# Changing a nanobody against the PTS system cellobiose-specific IIB component

The target is the PTS system cellobiose-specific IIB component from the Terrabacteria group.

Target sequence: MKIMLVCNAGVSTSIVVKKMQDFAAKQNIEATIEAVPTADAINRTADWDVILLGPQVAFYLDRYKEAVNNQKPVAAINTRDYGMANGEAILNIAIKLIENFGK

Starting nanobody, numbered sequentially: QVKLEESGGGLVQAGRSLRLSCAASEHLSRFVDMGWFRQAPGKERESVAVIKIIRGRTSYADSVKGRFTISRDNAKKTLYLQMNSLKPEDTAVYYCAARRKRGGREPSWGQGTQVTVSS

The structures and binding effects described here, however plausible, are computed rather than measured.

## Lys52Arg, Lys101Val, Arg105Phe

In the starting nanobody, Lys52 grazes target Glu99, Lys101 forms a salt bridge with target Asp49, and Arg105 hydrogen-bonds to the backbone of target Phe101. With these changes, predicted binding moves sharply downward.

Arg52 gains a salt bridge to Glu99 but sits near the target's positive Lys103. Val101 and Phe105 still touch the target but lose their polar bonds, which may outweigh that gain.

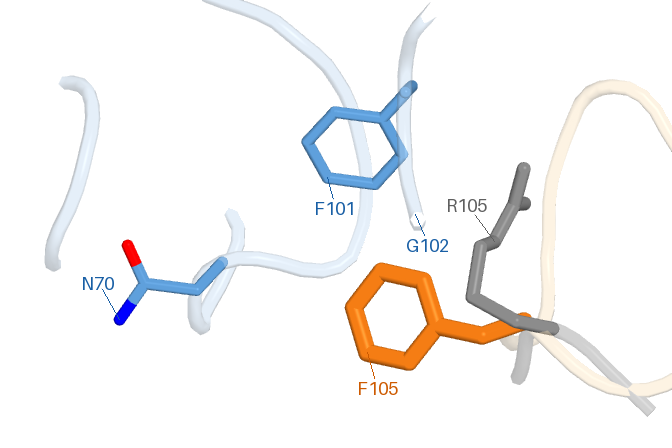
Arg105Phe near target Asn70, Phe101 and Gly102, with the old side chain gray, the new one orange and target residues blue. In every panel, a dashed line is a polar contact in that particular model; a bond that most other predictions lack is treated as absent in the text.

## Arg99Gln, Arg102Asn, Arg105Tyr

In the binder's CDR3 loop, Arg99 lies near target Lys103, Arg102 forms salt bridges with target Asp47 and Asp49, and Arg105 bonds to the target backbone. Replacing all three likely disfavors complex formation strongly.

The mutant cannot be placed reliably on the target. Losing Arg102's charge pairs is one plausible cause.

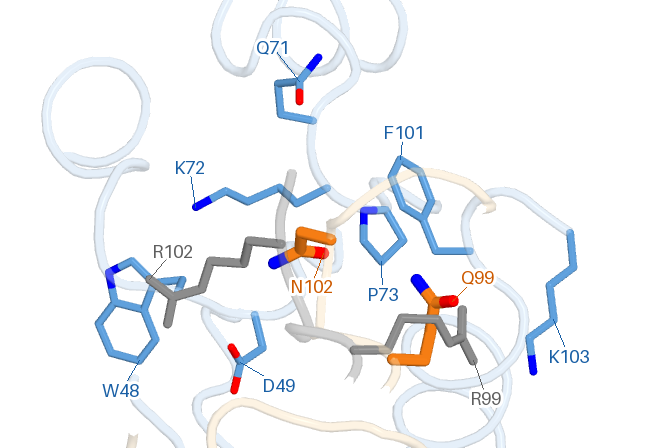
Arg102Asn and Arg99Gln, with target Trp48, Asp49 and Lys103.

## Arg30Asn, Arg55Leu, Gly103Phe

Binder Arg30 has no stable contact, Arg55 hydrogen-bonds to target Asn92, and Gly103 shares a backbone hydrogen bond with target Gln71. The mutant's predicted affinity decreases.

Leu55 rests against target Ile29 and Ile95 but cannot bond to Asn92, and Phe103 only brushes Gln71. The added hydrophobic contact apparently does not repay the lost hydrogen bonds.

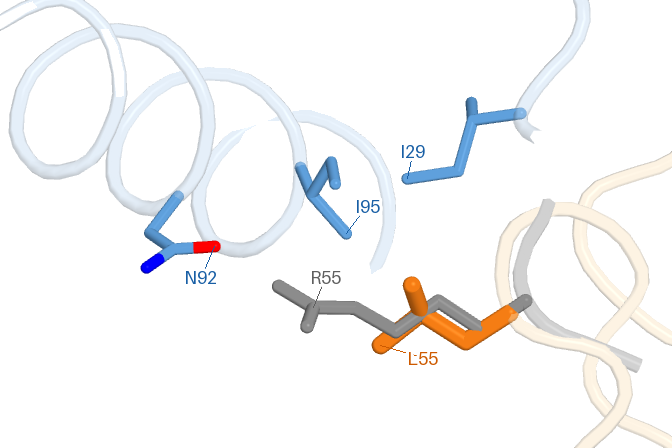
Arg55Leu, with target Ile29, Asn92 and Ile95.

## Arg30Met, Ile54Met, Arg55Pro

Binder Arg30 lacks a partner, while in CDR2, Ile54 nestles against target Met1, Ile95 and Ile98, and Arg55 reaches target Asn92. The direction of predicted binding is steeply downward.

No dependable arrangement emerges. Proline restricts the backbone and cannot donate a hydrogen bond, so it may disturb this loop, though Met54 could also contribute.

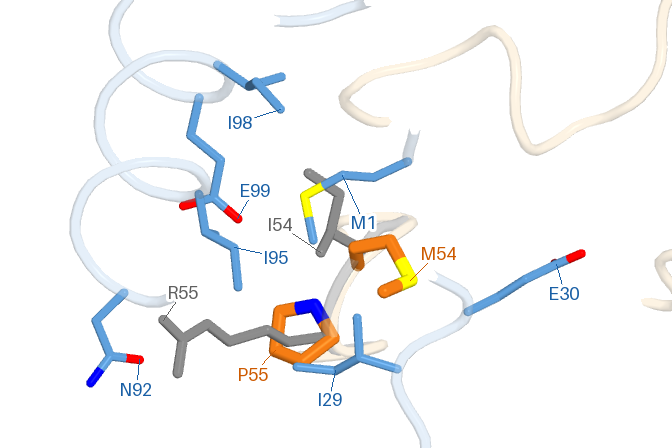
Ile54Met and Arg55Pro overlaid on the earlier pose, with target Met1, Asn92, Ile95 and Ile98.

## Arg99Gln, Gly103Arg, Arg105Asn

Binder Arg99 faces a like charge in target Lys103, while Gly103 and Arg105 bond to the target backbone at Gln71 and Phe101. These changes likely disfavor complex formation.

Arg103 now touches Phe101, and binder Asp33 pairs with Lys103. However, Gln99 and Asn105 make no lasting contact, and losing the backbone bonds probably costs more than easing the repulsion saves.

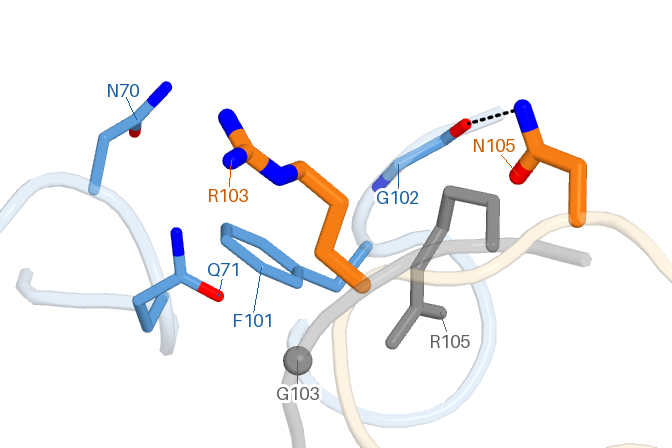
Gly103Arg and Arg105Asn, with target Gln71 and Phe101.

## Arg55Val, Gly103Val, Arg105Asp

The original residues hydrogen-bond to target Asn92, Gln71 and Phe101, respectively. This mutant's computed affinity falls greatly.

Its position on the target is uncertain. Neither valine's side chain nor aspartate's can replace arginine as a hydrogen-bond donor, which may explain the fall.

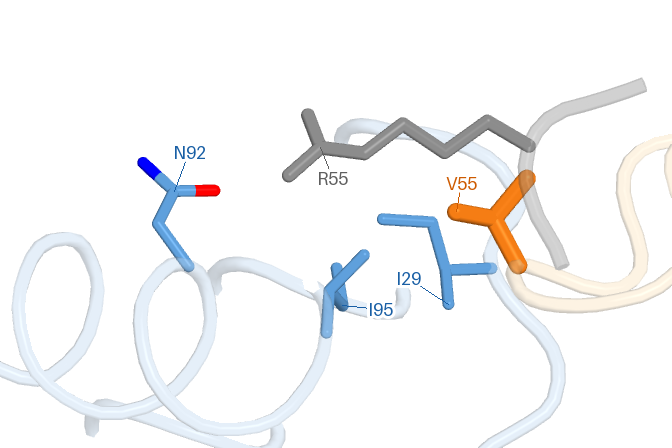
Arg55Val, with target Ile29, Asn92 and Ile95.

## Arg55Met, Arg99Leu, Gly104Arg

Binder Arg55 contacts target Asn92 and Ile95, Arg99 neighbors target Lys103, and Gly104 skims target Gln71. Modelled binding heads far downward.

There is no trustworthy complex to inspect. Methionine may forfeit the Asn92 bond, and replacing glycine may restrict CDR3.

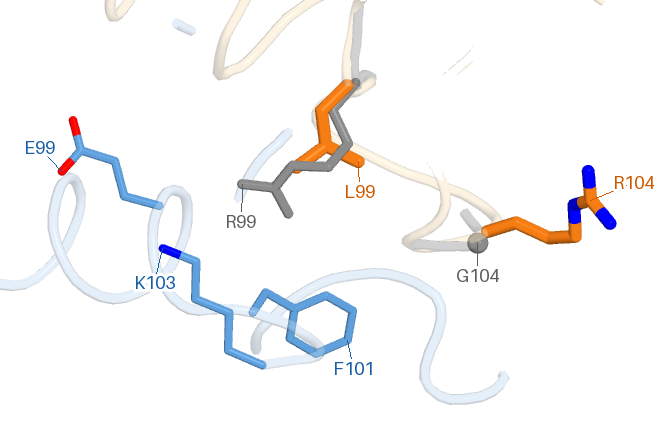
Arg99Leu and Gly104Arg overlaid on the earlier pose, with target Glu99, Phe101 and Lys103.

## Arg30Ser, Arg57Ser, Arg100Ser

These arginines, one in each binding loop, have no stable contact with the target. Replacing them with serine likely favors complex formation, and this mutant becomes the current lead.

The contacts do not explain why: the serines gain none, while binder Val32 loses target Ile98 and binder Arg102 loses its packing against target Trp48. Shedding surplus positive charge from arginine-rich loops may help.

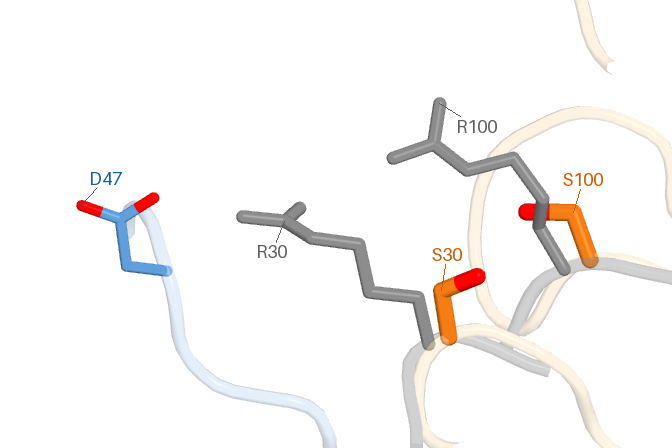
Arg30Ser and Arg100Ser, with target Asp47.

## Lys52Ala, Gly103Arg, Arg105Tyr

In the current lead, Lys52 and Gly103 lightly touch target Glu99 and Gln71, and Arg105 bonds to the backbone of target Ile98 and Phe101. The mutant's expected affinity decreases.

Ala52 and Arg103 remain marginal. Tyr105 lies against target Pro73, Ile98 and Phe101 without those hydrogen bonds, suggesting that packing alone is a poor substitute here.

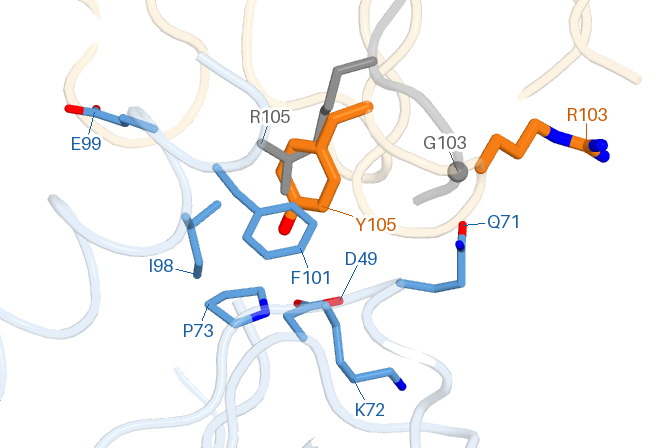
Arg105Tyr and Gly103Arg, with target Gln71, Pro73, Ile98 and Phe101.

## Phe31Leu, Lys101Met, Arg105His

Binder Phe31 has no regular partner, Lys101 pairs with target Asp49, and Arg105 bonds to the target backbone. Predicted binding moves upward, and all three changes join the current lead.

Met101 gives up the salt bridge but spans target Met1, Asp49 and Ile98. His105 keeps the backbone bond to Ile98 while resting against it and target Phe101. Binder Val32 regains Ile98, and binder Arg99 bonds to the backbone of target Glu99 and Phe101. Extra packing with a preserved hydrogen bond may be the advantage, although no single change can take the credit.

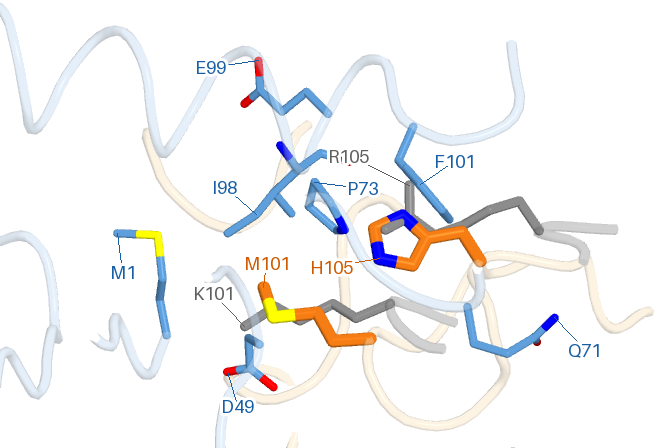
Arg105His and Lys101Met, with target Met1, Asp49, Ile98 and Phe101.

## Ser29Lys, Val32Tyr, His105Leu

Binder Ser29 grazes target Met1 and Glu30, Val32 sits against target Ile98 and Glu99, and His105 bonds to Ile98. These changes likely disfavor complex formation heavily.

The nanobody shifts. Tyr32 hydrogen-bonds to target Asp49, but Lys29 finds no partner, Leu105 loses the backbone bond, and binder Ile54 leaves Met1 and Ile98. Tyrosine may be too bulky for the original fit.

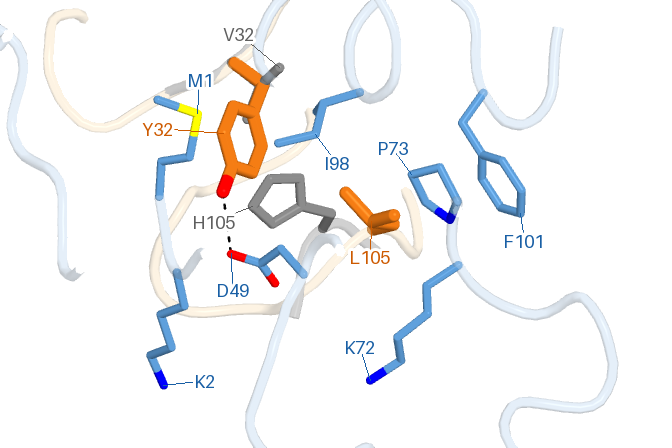
His105Leu and Val32Tyr, with the old binder overlaid on the new pose beside target Met1, Asp49, Ile98 and Phe101.

## Val32Ala, Met101Leu, Glu106Leu

Binder Val32 and Met101 both contact target Ile98, whereas Glu106 has no stable contact. Predicted affinity drops substantially.

Ala32 scarcely reaches Ile98, Leu101 retains only target Asp49, and Leu106 stays unengaged. Binder His105 also loses Ile98, so uncovering this hydrophobic helix residue is a likely cause.

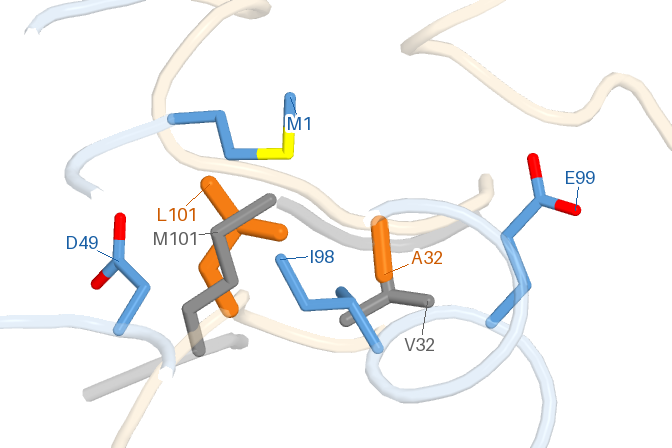
Met101Leu and Val32Ala, with target Met1, Asp49, Ile98 and Glu99.

## Ser30Arg, Arg55Leu, His105Arg

Binder Ser30 has no partner, while Arg55 and His105 hydrogen-bond to target Asn92 and Ile98. The computed direction for binding is sharply downward.

Arg30 gains a salt bridge to target Asp49. However, Leu55 loses the Asn92 bond, and Arg105 keeps its bond to Ile98 without histidine's packing there. Those losses, or the restored charge at 30 and 105, may be responsible.

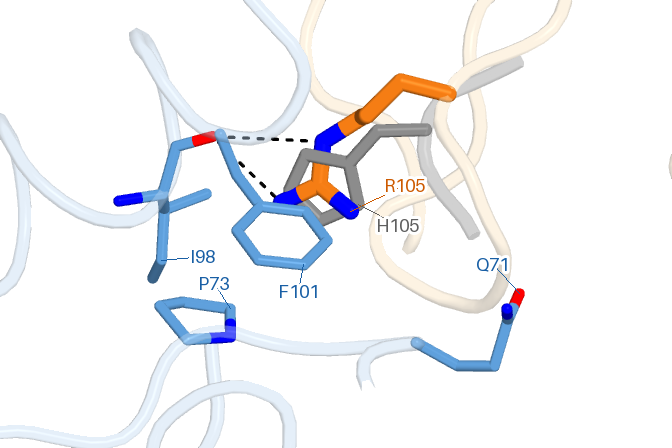
His105Arg, with target Gln71, Pro73, Ile98 and Phe101.

## Ser29Gly, Lys52Tyr, Ile54Leu

In the current lead, Ser29 brushes the target, Lys52 forms a salt bridge with target Glu99, and Ile54 meets target Met1, Ile95 and Ile98. These changes likely make complex formation much less favorable.

Leu54 keeps the same partners, Gly29 loses contact, and Tyr52 only grazes Glu99. The missing salt bridge is the clearest suspect, though leucine's different branching could matter.

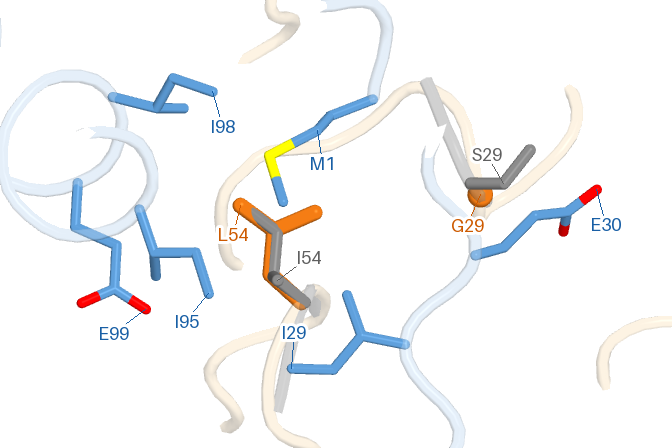
Ile54Leu and Ser29Gly, with target Met1, Glu30, Ile95 and Ile98.

## Leu31Phe, Asp33Ala, Arg55Leu

Binder Leu31 makes no lasting contact, Asp33 skims target Lys103, and Arg55 bonds to target Asn92. Modelled affinity decreases greatly.

Neither Phe31 nor Ala33 engages the target, and Leu55 again trades Asn92 for target Ile29. Binder Ile54 loses target Met1 and Ile98, and His105 loses its backbone bond. Binder Lys52 now lies near Lys103, suggesting that Asp33 helps offset positive charge there.

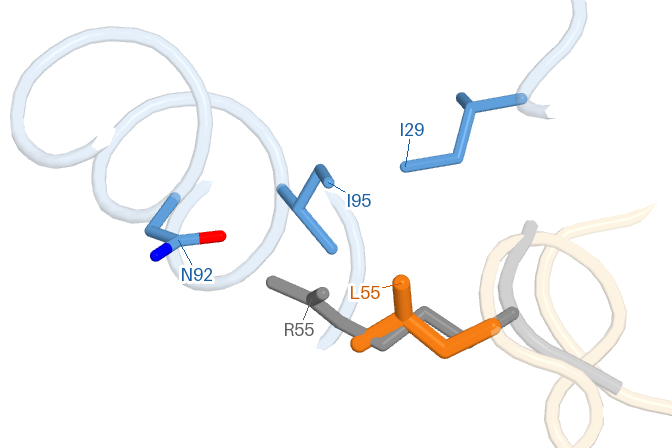
Arg55Leu, with target Ile29, Asn92 and Ile95.

## Ser29Asp, Val32Tyr, Met101Lys

Binder Ser29 lies by target Met1 and Glu30, while Val32 and Met101 cover target Ile98. Predicted binding turns steeply downward.

No reliable placement results. Aspartate might repel Glu30, while bulky tyrosine and charged lysine might spoil the packing around Ile98.

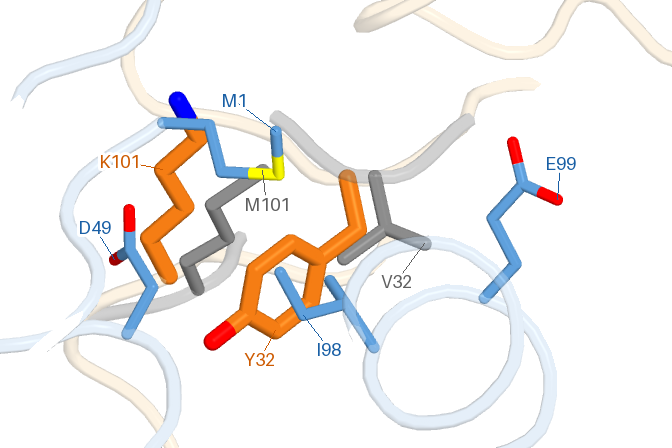
Val32Tyr and Met101Lys, with target Met1, Asp49, Ile98 and Glu99.

## What this target wants from a binder

The best design carries Arg30Ser, Phe31Leu, Arg57Ser, Arg100Ser, Lys101Met and Arg105His. It is predicted to bind far better than the start, and its interface is modelled with confidence.

Final sequence: QVKLEESGGGLVQAGRSLRLSCAASEHLSSLVDMGWFRQAPGKERESVAVIKIIRGSTSYADSVKGRFTISRDNAKKTLYLQMNSLKPEDTAVYYCAARSMRGGHEPSWGQGTQVTVSS

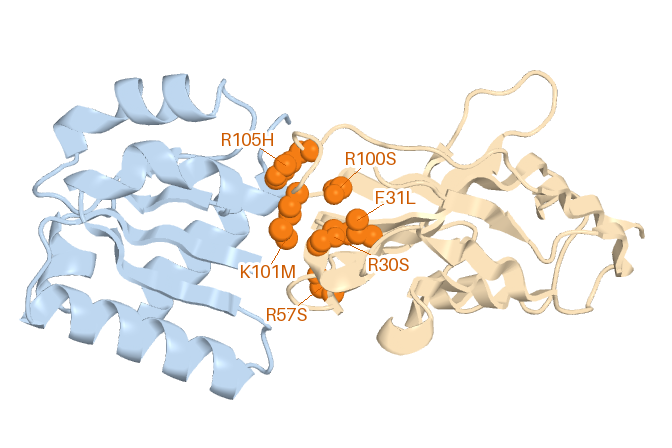
The final complex, with the target pale blue, the binder pale orange and side chains that differ from the start as orange spheres.

The predictions favor hydrophobic cover over target Met1, Ile95 and Ile98, supplied by compact Val32, branched Ile54 and flexible Met101 on the binder. Around that patch they favor polar partners: Lys52 for target Glu99, Arg55 for target Asn92, and Arg99 and His105 for the target backbone, with histidine adding packing. Small, neutral side chains are favored as a group at binder positions 30, 57 and 100.

The predictions argue against much larger or smaller residues at binder position 32, and against trading the polar bonds at 52, 55 or 105 for hydrophobic contact alone. Mutants replacing binder Asp33, Arg102, Gly103 or Gly104 also fare worse. Because every mutant combines several changes, each positional preference remains an inference.